# Reading the interface between a minibinder and HypA

Our target is HypA, a bacterial maturation factor that helps deliver nickel to hydrogenases.

Here is its sequence: MHELSIAKTLLKEIEKIIDGKKPEKILIKVGAASGISIDFLRHSFVEHIFPEKNWQNVNLILESEEPSLYCPNCKKEIKDLNTLSCPFCQSDDMIILSGDKVYIKKIQTAEDIA

Our binder has 81 residues and starts as: NPKFKTFQEYDAYLKEQGLGGKRSVKASARRMLNFIIENSEDEDLKRKARELKELLEQNKTSARFLFERIKDLKAIKELLQ

In silico complex, binder last:
Amino acid sequence: MHELSIAKTLLKEIEKIIDGKKPEKILIKVGAASGISIDFLRHSFVEHIFPEKNWQNVNLILESEEPSLYCPNCKKEIKDLNTLSCPFCQSDDMIILSGDKVYIKKIQTAEDIA
Amino acid sequence: NPKFKTFQEYDAYLKEQGLGGKRSVKASARRMLNFIIENSEDEDLKRKARELKELLEQNKTSARFLFERIKDLKAIKELLQ
Repeated sequence: MHELSIAKTLLKEIEKIIDGKKPEKILIKVGAASGISIDFLRHSFVEHIFPEKNWQNVNLILESEEPSLYCPNCKKEIKDLNTLSCPFCQSDDMIILSGDKVYIKKIQTAEDIA
Repeated sequence: NPKFKTFQEYDAYLKEQGLGGKRSVKASARRMLNFIIENSEDEDLKRKARELKELLEQNKTSARFLFERIKDLKAIKELLQ
């Protein structure tokens, strides 16, 4: 499953950040334009990763992130998602500036919370 | 036209044929919808992709609607990566 592969990649990043400690809270941002299902990603962590790591009590938070667009012709960020063309120059060349990725926003360990 | 099992294979083929494309939202959506139309065995999914492609080419859709609709199409279809 595609989401499990993403979860395993994220796990490697998590393990680097926590450096042998046990996490208490993991906040992951899931871009609405990433094509990743939050439900399937949660399932991948809870059913396939956390049991192997003995992390069943970890507070996993997955938040959707709205995309932002960019017009390279106007060099402007476009937050209005109700159009497909640039509102300033009508270009069809708008690209995704953000909100198309899945990434770790925050990790807390027991030491951080205490 | 050859049939492809994954979008990655399809996209690589287009690049080899000089048909690889822009990174734009519209161009990327077009390639993903074309992949579904040309390679899915699910006639309902293909019909939905054709309808969305028509809206895309007529500029009668929004970035928000595209992201949500293409995500739904991918969630139904295990051929996508």

The site on HypA combines strand residues L69 and I95 to S98 with loops that carry L81, L84, M94 and the acidic E66, D92 and D100. It extends over the A32 to S37 loop to the helical residues H2, I6 and F40.

Every structure and outcome I describe is computed, and none is measured. At each step, we make one mutation in the best design so far and compare the two.

## Step 1: K22T

With K22T, the binder is predicted to grip HypA better. The original lysine, in a binder loop, forms a salt bridge with target D93, whereas threonine has no lasting partner. Next door, however, binder R23 gains hydrogen bonding to the backbone of target I96, and binder T6 meets target H2, while some packing elsewhere is lost. I infer that releasing the salt bridge lets the loop settle along the target strand. We keep T22.

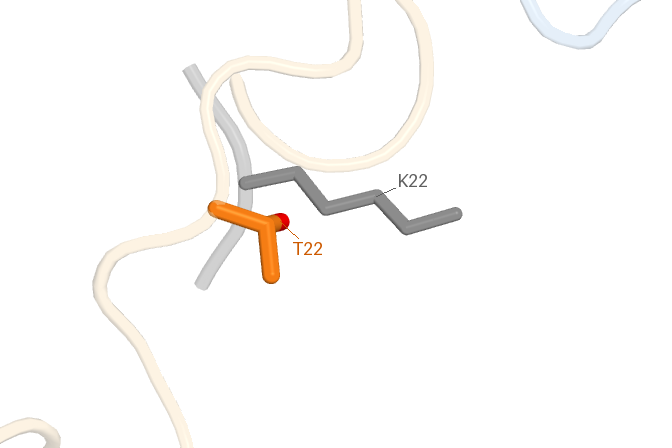
K22T, with the old binder laid onto the new pose, the old side chain gray and the new orange; target residues, blue in close-ups, are too distant to draw here. Dashes in these pictures mark polar contacts in a single prediction; the text goes by what most predictions agree on, which may be fewer bonds.

## Step 2: L66D

The L66D variant's predicted affinity falls sharply. Leucine, on binder helix 4, rests against target L84. With aspartate, no reliable pose emerges, so I cannot describe new contacts. A likely cause is the cost of pulling a charge out of water and setting it against a hydrocarbon side chain. L66 stays.

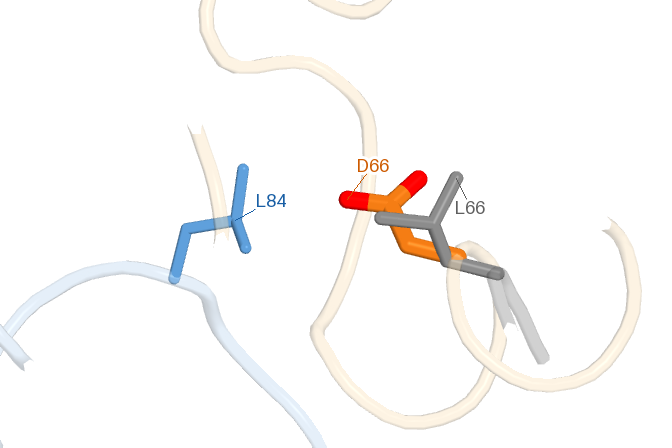
The binder's L66D mutation beside target L84.

## Step 3: L56S

My expectation from the modelling is that L56S greatly weakens binding. This leucine on binder helix 3 only grazes target L84, yet the serine variant cannot be placed on HypA with any certainty. So small a contact hardly explains the loss; perhaps a nonpolar residue here supports the binder's own fold. We retain L56.

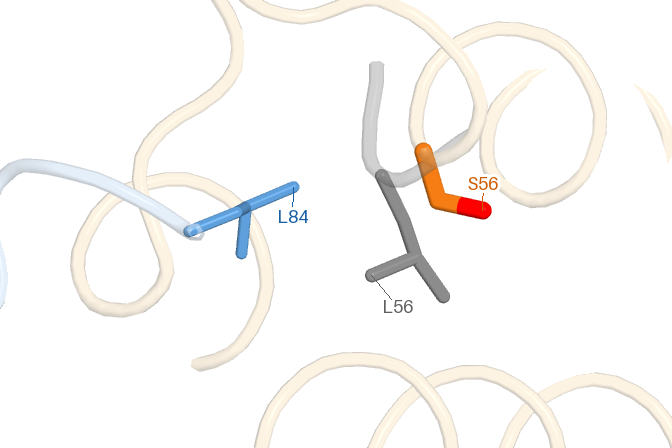
The binder's L56S mutation beside target L84.

## Step 4: A63V

If the binder takes on A63V, predicted binding improves. Alanine, on binder helix 4, touches target L81 and makes backbone hydrogen bonds with target L81 and T83. Valine preserves all this and also reaches target L69 and L84, although binder T6 leaves target H2. Its extra methyl groups seem to fill a small hollow among the leucines. V63 carries forward.

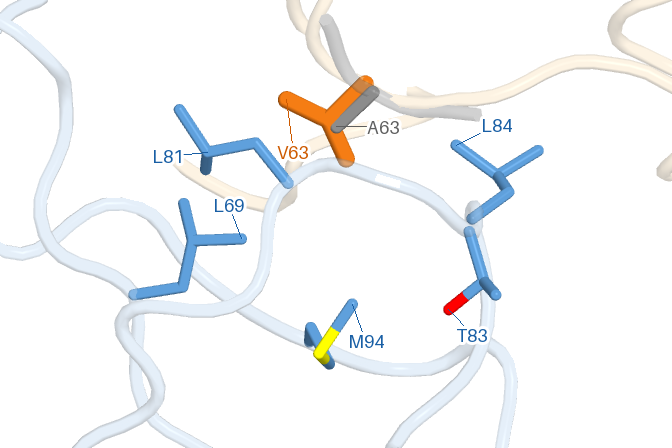
A63V among target L69, L81, T83, L84 and M94.

## Step 5: M32V

For M32V, computed binding deteriorates badly relative to the best design so far. Methionine reaches from binder helix 2 to target S34, while valine makes no stable contact. Binder R23 also loses its hydrogen bonding to target I96, and new packing elsewhere does not compensate. Methionine's length probably helps hold the binder in position, and we keep it.

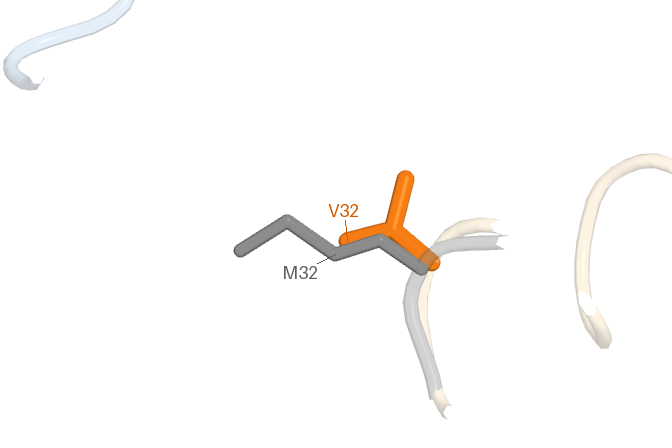
M32V, with the old binder laid onto the new pose and no target residue near enough to draw.

## Step 6: N59K

The N59K variant is modelled to engage HypA about as strongly as the best design so far. In its binder loop, asparagine touches target L84 and hydrogen-bonds to target D92. Lysine keeps those neighbours and forms a salt bridge with D92, but binder K26 loses its own bridge to that aspartate. This looks like one lysine displacing another, so N59 remains.

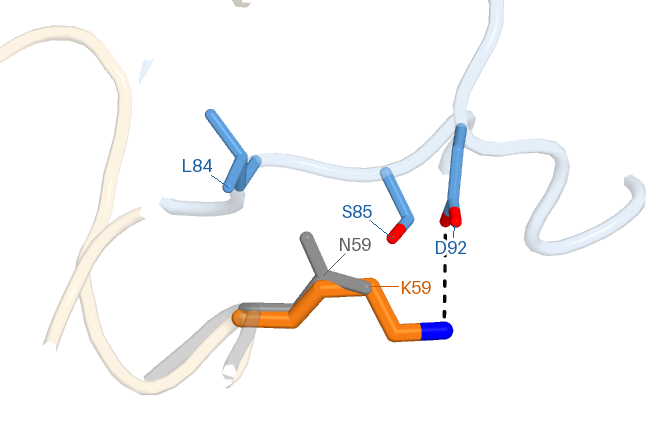
N59K near target L84, S85 and D92.

## Step 7: R23E

With R23E, the binder's predicted hold on HypA loosens. This loop arginine hydrogen-bonds to the backbone of target I96 and L97 and pairs with target D100, despite the nearby positive charge of target K101. Glutamate retains just the backbone-to-backbone bond with I96 and brings a negative charge close to D100. Trading attraction for repulsion plausibly contributes to the loss. R23 stays.

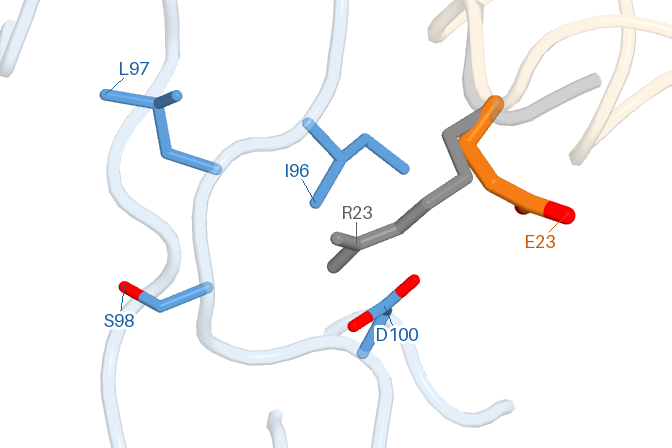
R23E alongside target I96, L97, S98 and D100.

## Step 8: V63L

The V63L variant's computed affinity drops steeply. Like valine, leucine touches target L69, L81 and L84, but the backbone hydrogen bond to target T83 disappears, as does binder S62's packing against that residue. I suspect that the hollow cannot take a larger side chain without shifting the binder. We stay with valine.

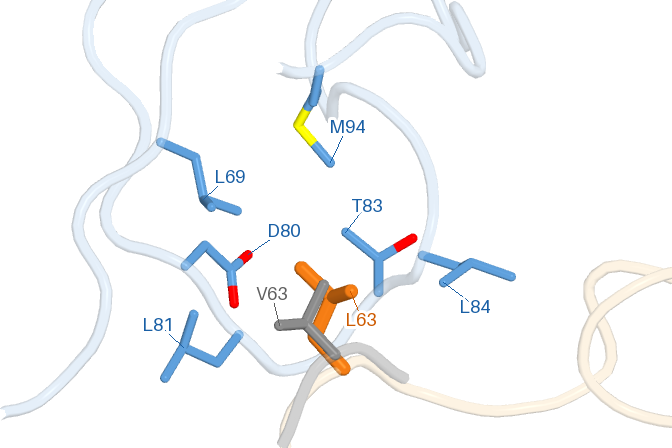
V63L with target L69, L81, T83 and L84 among its neighbours.

## Step 9: M32G

Going by the prediction, I expect M32G to weaken binding severely. Glycine leaves no side chain on helix 2 to reach target S34. Binder K71 also loses target S37, and binder R23 loses its bond to target L97. Glycine may loosen the helix too, but what it shares with valine is a lack of reach. M32 remains.

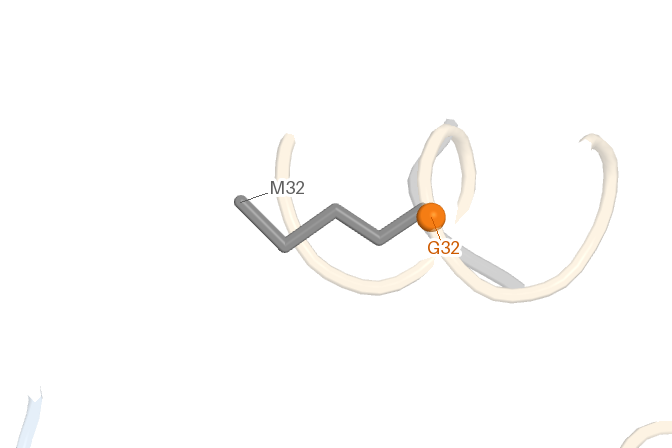
M32G, with the old binder overlaid on the new pose and no target residue within drawing range.

## Step 10: K74L

Give the binder K74L, and the predicted result is stronger binding. On helix 4, lysine and leucine both lie against target G35. Glycine leaves the target's backbone exposed, and leucine may cover it without the cost of confining a charge. Elsewhere, binder Q8 trades its hydrogen bond to target S5 for one to H2 and meets target I6, while binder E78 gains packing against target M1. We carry L74 forward.

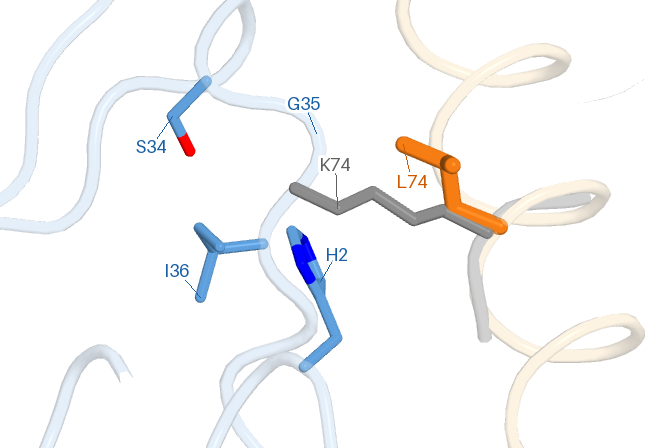
K74L facing target H2, S34, G35 and I36.

## Step 11: L56V

For L56V, predicted binding is essentially unchanged. Valine on helix 3 sits against target L84, which leucine only brushes, and the other contacts hold. Set beside the serine result, this suggests that nonpolar character matters more here than exact shape. With no clear gain, we keep L56.

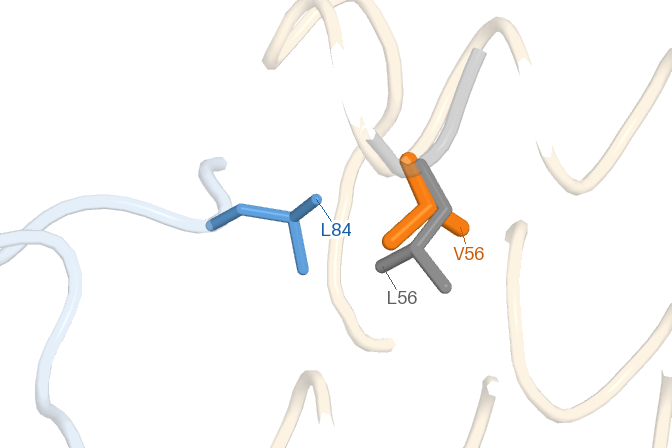
The binder's L56V mutation next to target L84.

## Step 12: V25Q

The V25Q variant is predicted to engage HypA far less strongly than the best design so far. Valine, on binder helix 2, nestles against target L69, M94 and I95. Glutamine keeps the backbone bond and packing with M94, touches target I96 and even hydrogen-bonds to the backbone of target L84. However, it gives up L69 and I95, and binder R23 loses its bond to target L97. Apparently a new hydrogen bond cannot pay for putting an amide in this greasy patch. V25 stays.

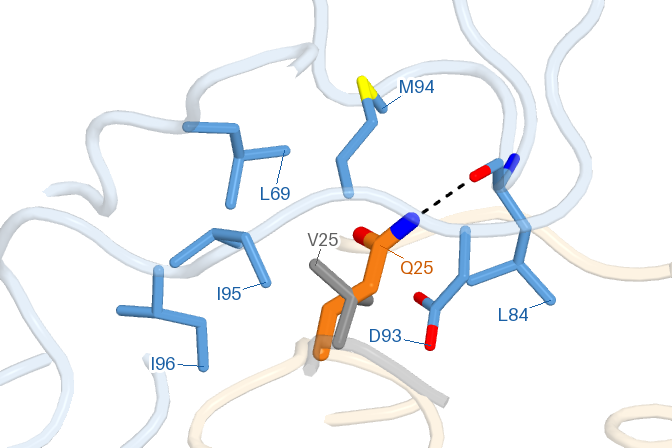
V25Q amid target L69, L84, D93, M94, I95 and I96.

## Step 13: S62T

My reading of the prediction is that S62T leaves binding about where it is. Serine and threonine in this binder loop both lie against target N82 and T83, and binder L56 gains contact with target L84. The added methyl group seems to fit without offering much, so we retain S62.

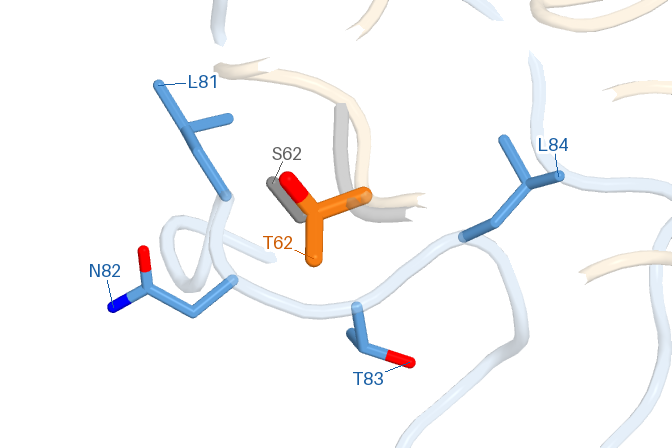
S62T beside target L81, N82, T83 and L84.

## Step 14: E78S

Were the binder to adopt E78S, we would expect little change in binding. Glutamate, on helix 4, hydrogen-bonds to the backbone of target M1 and H2 and touches them along with target F40. Serine merely skims the target's first residues. The lost contacts do not explain the tie, though bonds to an exposed chain end may be worth little in competition with water. E78 remains.

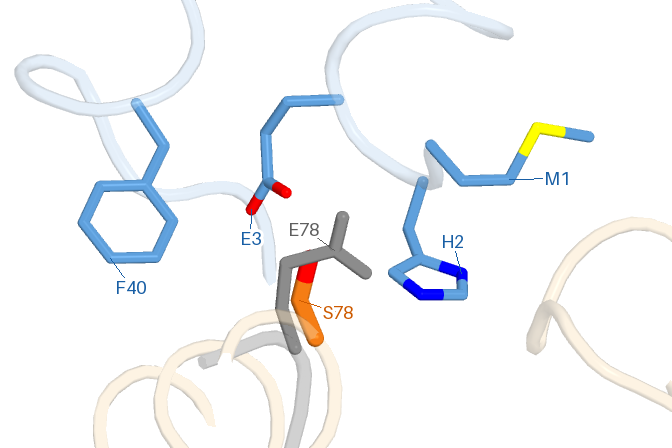
E78S near target M1, H2, E3 and F40.

## Step 15: N59K

For N59K, now in a binder carrying L74, computed binding holds about level. Lysine replaces asparagine's hydrogen bond to target D92 with a salt bridge and touches target L84, as does binder L56. This time binder K26 loses only its packing against D92. A second lysine at the same aspartate appears to add little, and we keep N59.

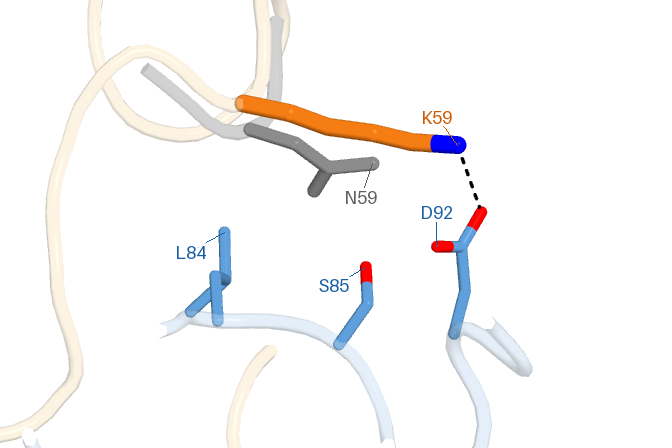
N59K in the L74 binder, with target L84, S85 and D92.

## Step 16: V63F

In the model, the V63F variant engages HypA much more weakly than the best design so far. Phenylalanine preserves the backbone bonds to target L81 and T83 and reaches target A33, P67 and I96, but leaves target L84. The wider reach brings no benefit. As with leucine, I infer that the side chain is too bulky to sit as valine does. V63 stays.

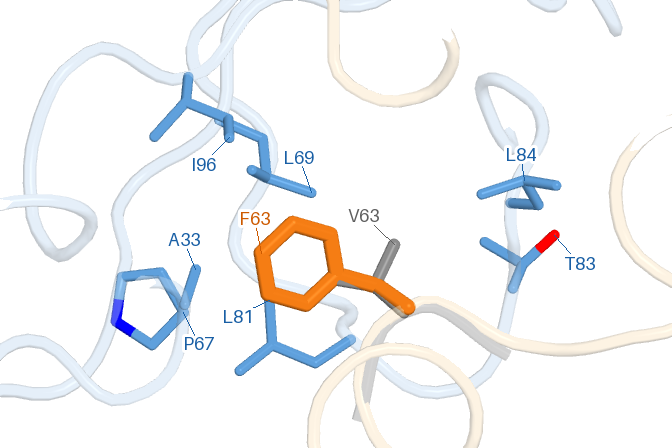
V63F among target A33, P67, L69, L81, T83, L84 and I96.

## Step 17: F7I

With F7I, the binder is expected to grip HypA less well. Phenylalanine on binder helix 1 scarcely meets target H2, while isoleucine makes fuller contact, so the interface does not account for the decline. The aromatic ring may matter for packing within the binder. We keep F7.

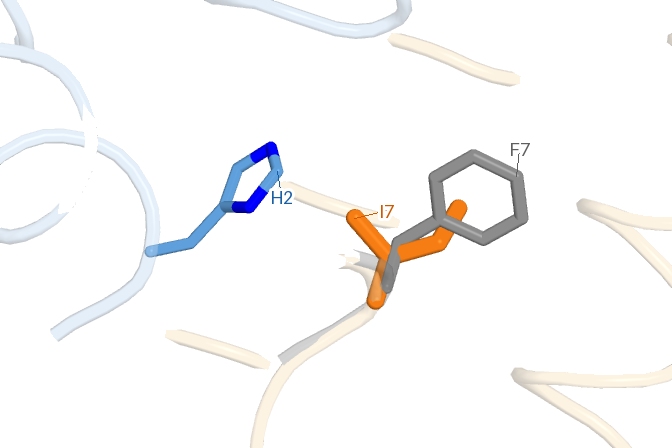
The binder's F7I mutation beside target H2.

## The resulting design

The best design overall combines K22T, A63V and K74L. Its predicted binding is far better than that of the start, and its interface is modelled with confidence.

Its sequence is: NPKFKTFQEYDAYLKEQGLGGTRSVKASARRMLNFIIENSEDEDLKRKARELKELLEQNKTSVRFLFERIKDLLAIKELLQ

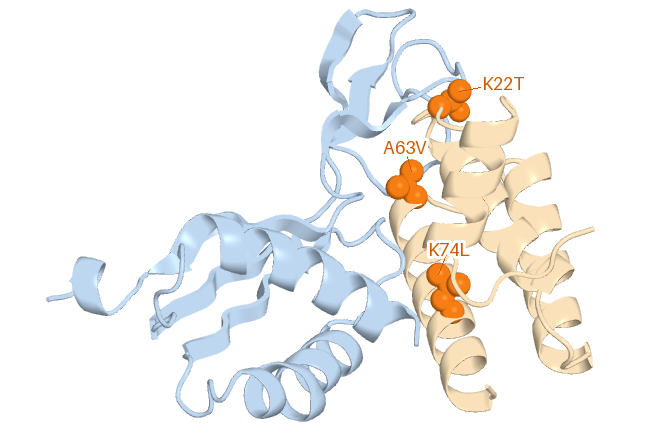
The whole final complex, with HypA pale blue, the binder pale orange and the side chains that differ from the start as orange spheres.

## What HypA wants from a binder

The predictions favor compact nonpolar side chains against the target patch formed by L69, L81, L84, M94 and I95. Binder V25 and V63 supply that packing while their backbones hydrogen-bond to the target. At binder position 63, alanine appears too small, and leucine and phenylalanine too large.

Around that centre, they favor binder R23 facing target D100, threonine over lysine at binder position 22, the long M32 reaching target S34, and leucine over lysine at binder position 74, against target G35. The modelled binder also does best keeping F7, L66 and a nonpolar residue at 56, while its positions 59, 62 and 78 tolerate the mutations tried.

The changes to avoid in the binder, by these predictions, are polar or charged replacements at 25, 56 and 66, a negative charge at 23, a shortened side chain at 32, and anything as bulky as leucine at 63.